# A nanobody against a pPIWI-associating nuclease domain protein

The starting design is a nanobody that sits against its target with CDR1, CDR2 and part of its framework. The target is an alphaproteobacterial protein annotated as a predicted pPIWI-associating nuclease group 2 domain-containing protein, and the sequence shown may be one domain of it. All structures and binding changes here are computed, and none has been measured at the bench.

Target: MATENQSRQRQIAEAVQAQEVTDTEAWSALDALSGNTVVDTVETFLEEIRIDGDAFSGPLTWYVLLRYGQGNVDQLNTSESFPGGFEGHFEDGRPVIDRMSVDVSSFYE

Starting nanobody: EVQLVESGGGLVQAGESLRLSCAASGSTSSIHVMGWYRQPPGKQREGVAAILRRDRTLYAESVKGRFAISKANAKNTVYLQMNSLRPEDTAVYYCKVDTIRDEYWGQGTQVTVSS

Residues are numbered sequentially along each chain, without an antibody numbering scheme. Binder H32 and R53 rest against the target helix carrying F107 and Y108. Target Y68, a loop residue, touches binder V33, Y37, L52 and L58. Binder L58 also covers target L76, N77 and T78, while binder R56 hydrogen-bonds to T78 and forms a salt bridge with E80.

Mutations are always in the binder. Each mutant is made from, and compared with, the best design so far, called the parent.

## CDR2 along the target strand

The mutant with R53H, L58N and Y59M shows a large predicted loss of binding. No reliable pose emerges, so its contacts cannot be read. In the parent, binder R53 lies on target Y108, L58 spans Y68 and L76 to T78, and Y59 only grazes the target. Putting a polar amide in place of the well-packed leucine is a plausible cause, though the mutations cannot be separated.

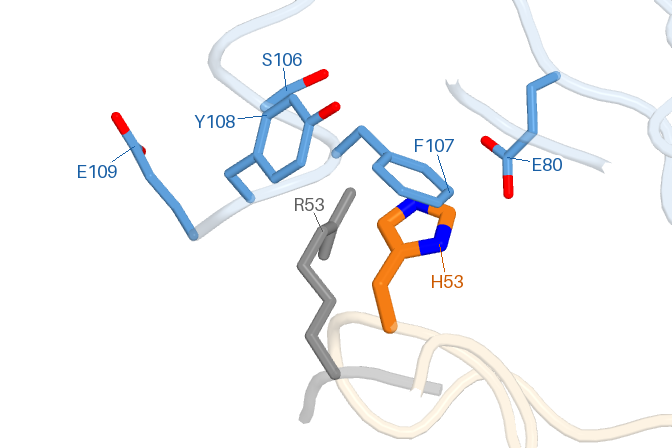
R53H is shown near target F107, Y108 and E109, with the old side chain gray, the new one orange and target residues blue. In every panel, a dashed line is a polar contact in that particular model; the text goes by what most predictions agree on, which may be fewer bonds.

With A50L, L52Q and Y59R, modelled binding moves sharply downward, again without a dependable pose. Glutamine brings polarity to where binder L52 meets the rings of target Y68 and F107. Leucine at 50 may also be too bulky for a site where alanine just reaches target L76.

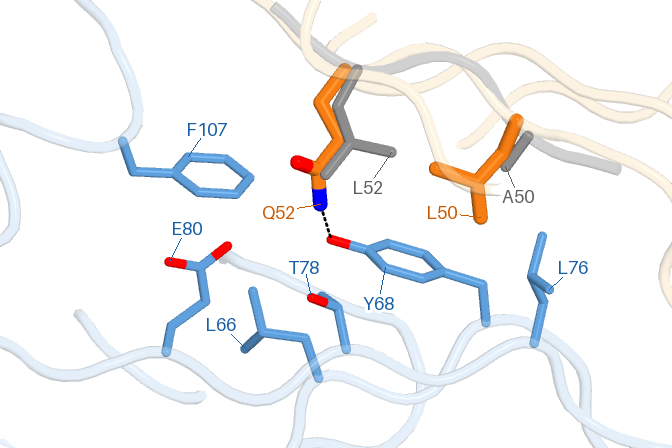
L52Q and A50L are shown with target Y68, L76, T78 and F107.

If the binder takes R56K and Y59D, the complex is expected to form more readily, and this mutant becomes the parent. Lysine keeps the hydrogen bond to target T78 and the salt bridge with E80, while aspartate, like tyrosine, only brushes Q75 and L76. The new contacts are in the framework: binder R45 and G47 make backbone hydrogen bonds with target G71 and N72, and E46 packs on N72. Binder Y37 stops packing on Y68. A small reseating against the target loop may explain the gain.

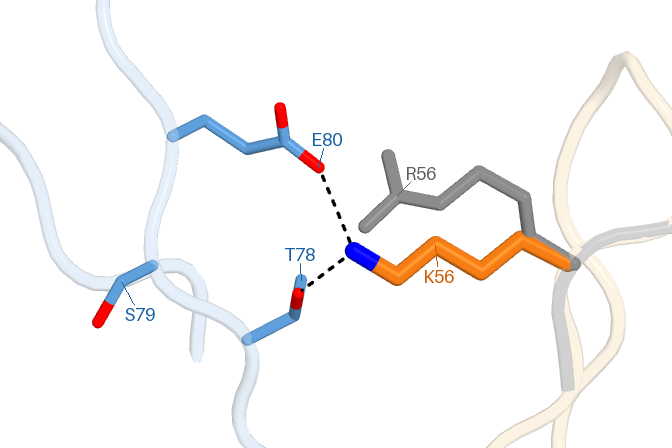
R56K is shown beside target T78, S79 and E80.

## The surface around target Y68 and F107

With H32F and D98Y, predicted binding goes up, and both mutations are carried forward. Binder F32 keeps histidine's contacts with target F107 and Y108 and adds L33, a nonpolar group that suits a phenyl ring. In CDR3, D98 scarcely reached target Y68, whereas Y98 packs against it and S34. Binder L52 gives up its Y68 contact. Either new ring, or both, could supply the gain by burying more surface.

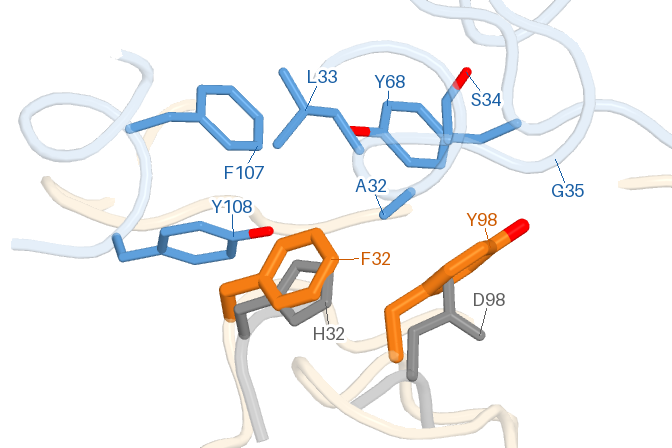
H32F and D98Y are shown among target L33, S34, Y68, F107 and Y108.

The pair A50G and L58H is computed to be strongly unfavorable, and yields no trustworthy pose. Glycine removes a marginal contact with target L76 and may loosen the binder backbone. Histidine puts a polar ring where leucine covered target Y68 and the neighboring strand.

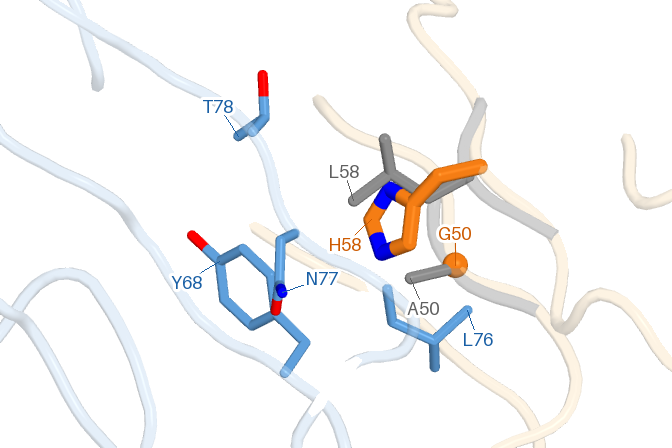
L58H and A50G, laid onto the parent's pose, are shown with target Y68, L76, N77 and T78.

With V33H and Y98A, affinity will probably fall steeply, according to the model. Binder H33 still touches target Y68, but A98 makes no lasting contact where tyrosine met S34 and Y68. Binder Y37 and R45 lose their hydrogen bonds, and binder E46 comes close to the like-charged target D74. The disturbance thus reaches into the framework.

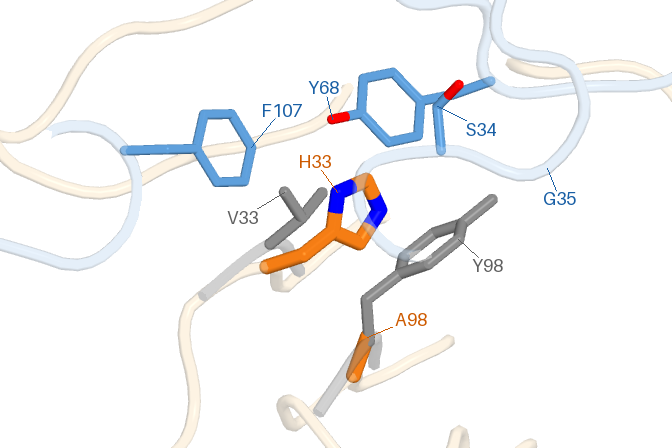
Y98A and V33H are shown with target S34, G35, Y68 and F107.

For F32Y with R53G, the predicted result is a loss relative to the parent. Binder Y32 retains target Y108 but leaves L33 and F107, perhaps because its hydroxyl fits poorly there. Glycine gives up all that binder R53 does in the parent: packing on target Y108 and E109 and hydrogen-bonding to the Y108 backbone. The framework hydrogen bonds to G71 and N72 also disappear.

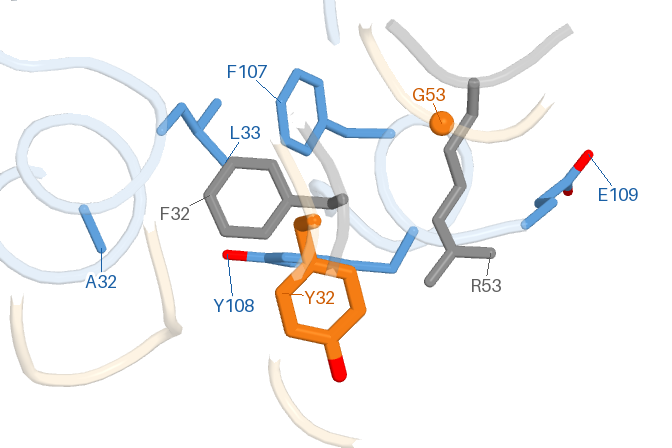
F32Y and R53G are shown against target L33, F107, Y108 and E109.

After V33I, L52E and L58H, modelled binding drops far below the parent's, and the pose shifts. Binder E52 leaves target F107 and hydrogen-bonds to T78, which brings its negative charge near target E80. Binder H58 holds only L76. New contacts, including binder I33 on L76 and a salt bridge from binder R54 to E80, apparently do not make up for the lost packing and likely repulsion.

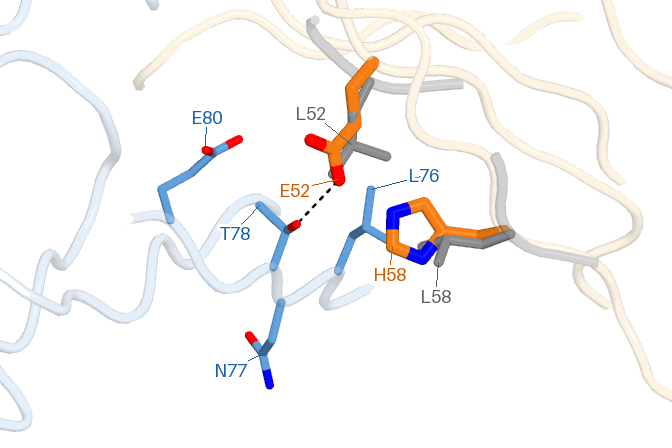
L58H and L52E are shown with target L76, N77, T78 and E80, with the parent laid onto the mutant's pose.

A binder carrying K56N, D59E and Y98T is expected to form the complex much less readily. Binder N56, short and neutral, loses both the hydrogen bond to target T78 and the salt bridge with E80. T98 loses hold of target S34 and Y68, while position 59 stays peripheral. Separate parts of the interface weaken together, so the cost cannot be assigned to one.

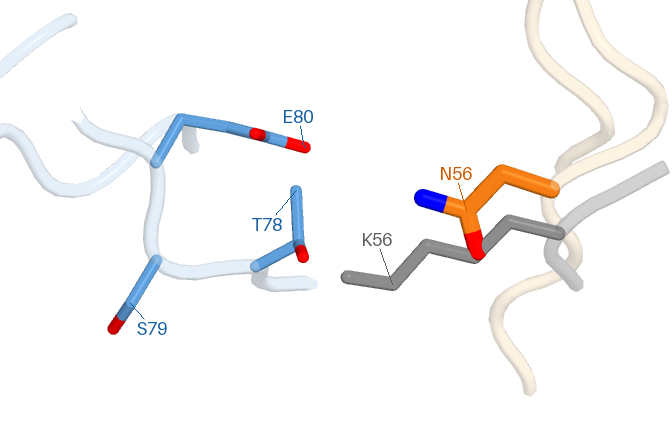
K56N is shown beside target T78, S79 and E80.

With V33L and L52I, predicted binding goes down a long way. Binder L33 still meets target Y68, but I52 only skims F107, on which leucine packed. Binder Y98 also loses target S34, and the framework loses N72. Both mutations keep the side chain hydrophobic, which suggests that size and branching matter here too.

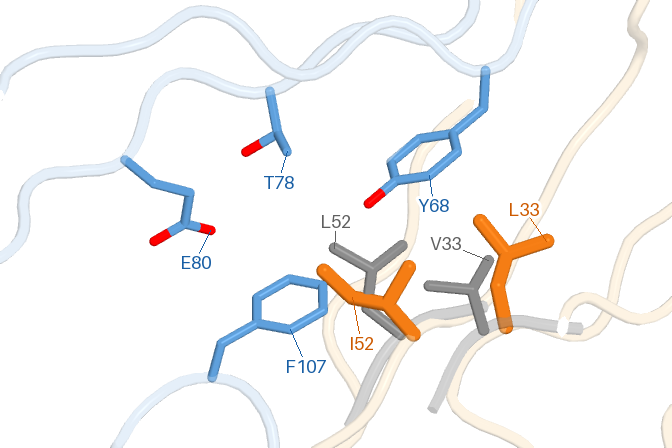
L52I and V33L are shown with target Y68, T78, E80 and F107.

## The strand from target N77 to E80 and its neighbors

The combination R54S, L58R and D59G is modelled as highly unfavorable, with no credible pose. Binder R54 and D59 barely reach the target in the parent. Suspicion therefore falls on L58R, which places a long, charged side chain on a snugly packed patch, although the other changes could affect the shape of CDR2.

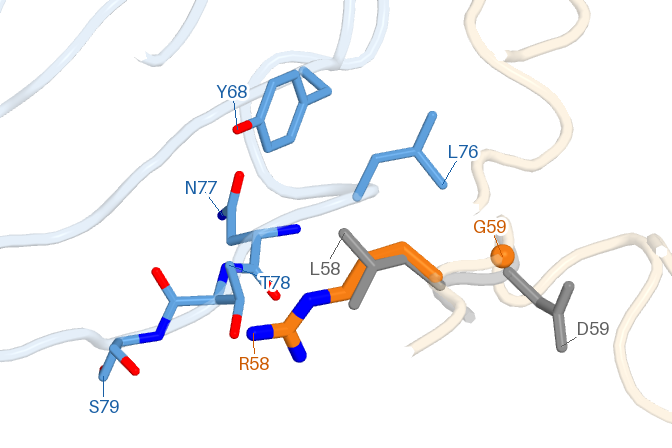
L58R and D59G, laid onto the parent's pose, are shown with target Y68, L76, N77 and T78.

With F32S, K56N and L58F, computed affinity decreases. Binder F58 keeps all of leucine's partners, so the patch seems able to accommodate a nonpolar ring. However, binder S32 no longer reaches target L33, N56 loses its bonds to T78 and E80, and the framework lets go of G71 and N72. A new salt bridge from binder R54 to E80 does not rescue the mutant.

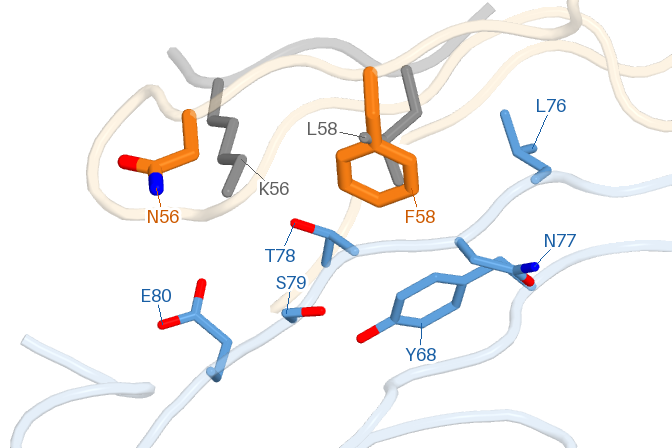
L58F and K56N are shown along target Y68, L76, N77, T78 and E80.

For L58S with I100W, the prediction is a large loss. Binder S58 keeps target L76 and hydrogen-bonds to the N77 backbone, but no longer packs on Y68 or T78. In CDR3, the bulky W100 only brushes target Y108, on which isoleucine rested. The framework again loses G71 and N72. The new hydrogen bond appears to be a poor trade for the packing.

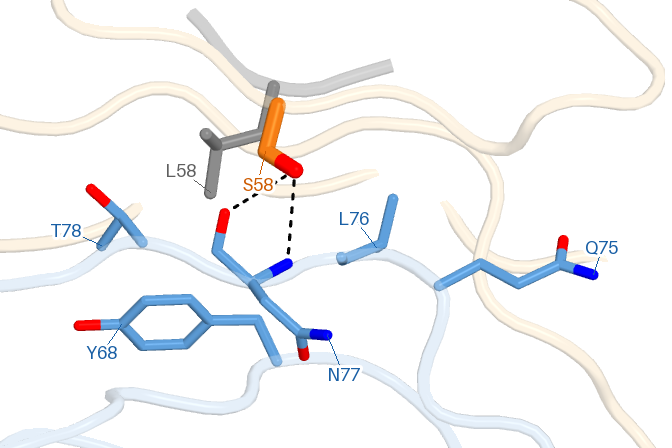
L58S is shown with target Y68, L76, N77 and T78.

## CDR3 and the patch around target Y108

After D59N and Y98N, modelled binding falls sharply. Binder position 59 grazes target Q75 and L76 as before, whereas N98 has no stable contact with S34 or Y68. Binder L52 returns to Y68 without restoring the parent's performance. The contacts point to the missing tyrosine ring, though the lost charge at 59 could contribute.

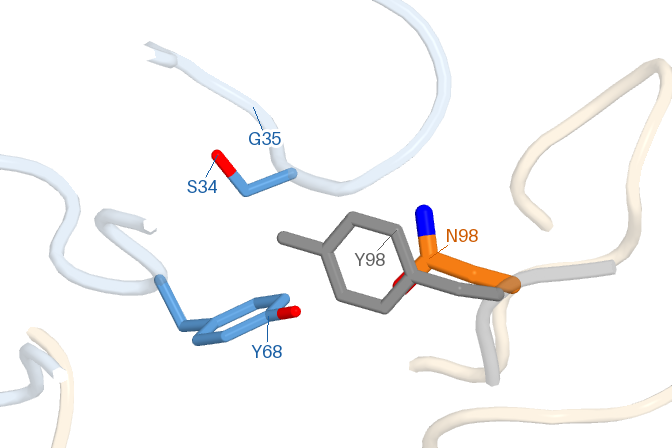
Y98N is shown with target S34, G35 and Y68.

With R53K, I100R and D102G, the complex is expected to form more readily, and this mutant becomes the parent. Binder K53 still packs on target Y108 and E109, although without arginine's hydrogen bond. R100 takes over isoleucine's contact with Y108, and position 102 has no persistent contact before or after. These contacts do not explain the gain. One possibility is that a more positive binder suits this acidic target.

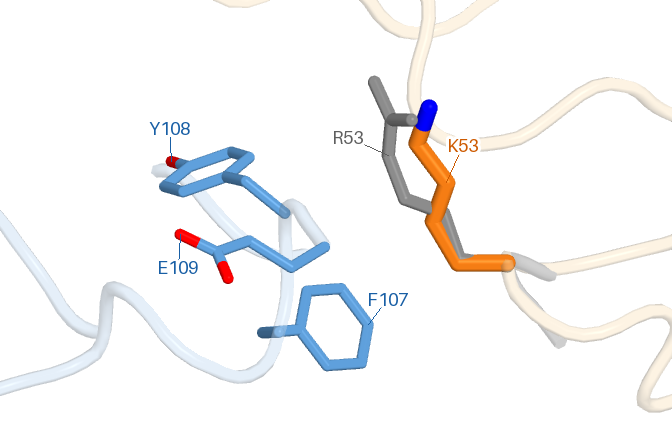
R53K is shown against target F107, Y108 and E109.

With V33A, L58I and R100V, predicted binding goes down. Binder I58 keeps leucine's partners, but A33 hardly reaches target Y68 and V100 loses Y108. Binder L52 also moves from F107 to Y68. The shorter side chains probably leave the target's aromatic rings less well covered.

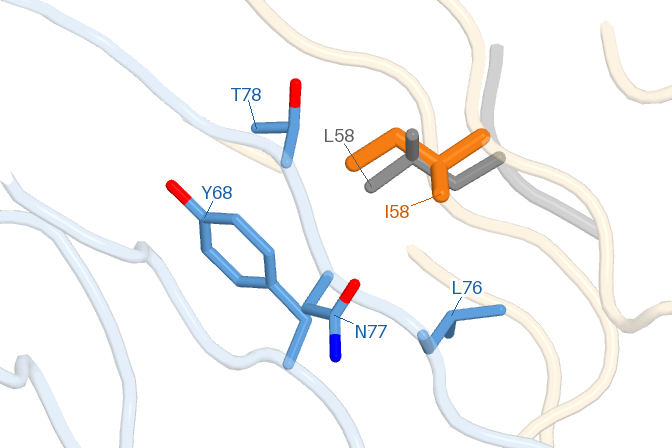
L58I is shown with target Y68, L76, N77 and T78.

The pair K53W and Y98S is computed to be very unfavorable. Binder W53 packs on target F107 instead of Y108 and E109, and binder L52 loses F107, possibly displaced by the large ring. S98 gives up the contacts that tyrosine makes with target S34, G35 and Y68, as other small side chains here have also failed to hold the target.

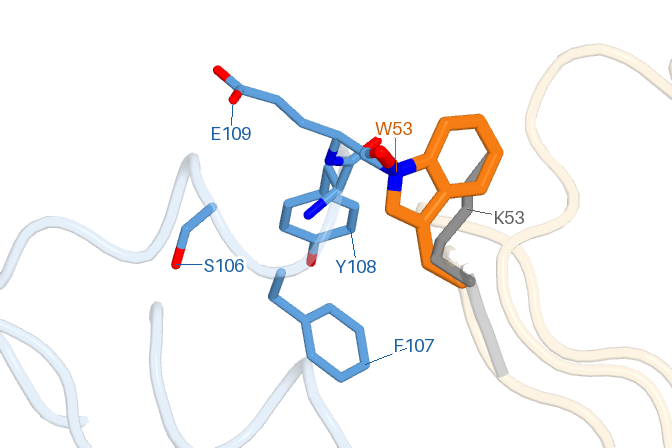
K53W is shown near target F107, Y108 and E109.

## What the target asks of a binder

The best design carries H32F, R53K, R56K, Y59D, D98Y, I100R and D102G. Its interface is modelled with confidence, and its predicted binding is far better than that of the starting nanobody.

Final nanobody: EVQLVESGGGLVQAGESLRLSCAASGSTSSIFVMGWYRQPPGKQREGVAAILKRDKTLDAESVKGRFAISKANAKNTVYLQMNSLRPEDTAVYYCKVYTRRGEYWGQGTQVTVSS

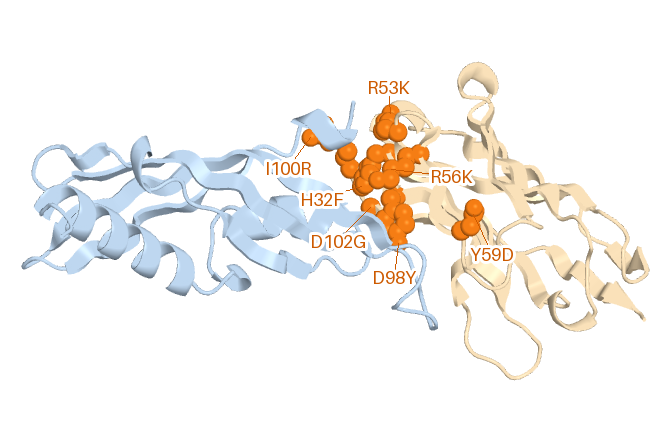
The final complex is shown with the target pale blue, the binder pale orange and the side chains that differ from the start as orange spheres.

Because every mutant combines mutations, the preferences at single positions are inferences. The predictions favor close packing around target Y68 and F107, supplied by binder V33, L52, L58 and Y98. At 58 they favor a nonpolar side chain: mutants with phenylalanine or isoleucine keep the packing and lose less than those with polar or charged residues. At 98 they favor tyrosine, since every mutant that replaces it with a small residue fares far worse. Binder F32 suits the surface formed by target L33, F107 and Y108.

At the edges, the predictions favor long, positive side chains: binder K56 against target T78 and E80, K53 against Y108 and E109, and R100 against Y108. They also favor keeping the framework hydrogen bonds from binder Y37, R45 and G47 to the target loop running from Y68 to N72. They count against polar residues at 58, small ones at 98, an acid at 52 near target E80, a short neutral residue at 56, and even conservative reshaping of the V33 and L52 pair.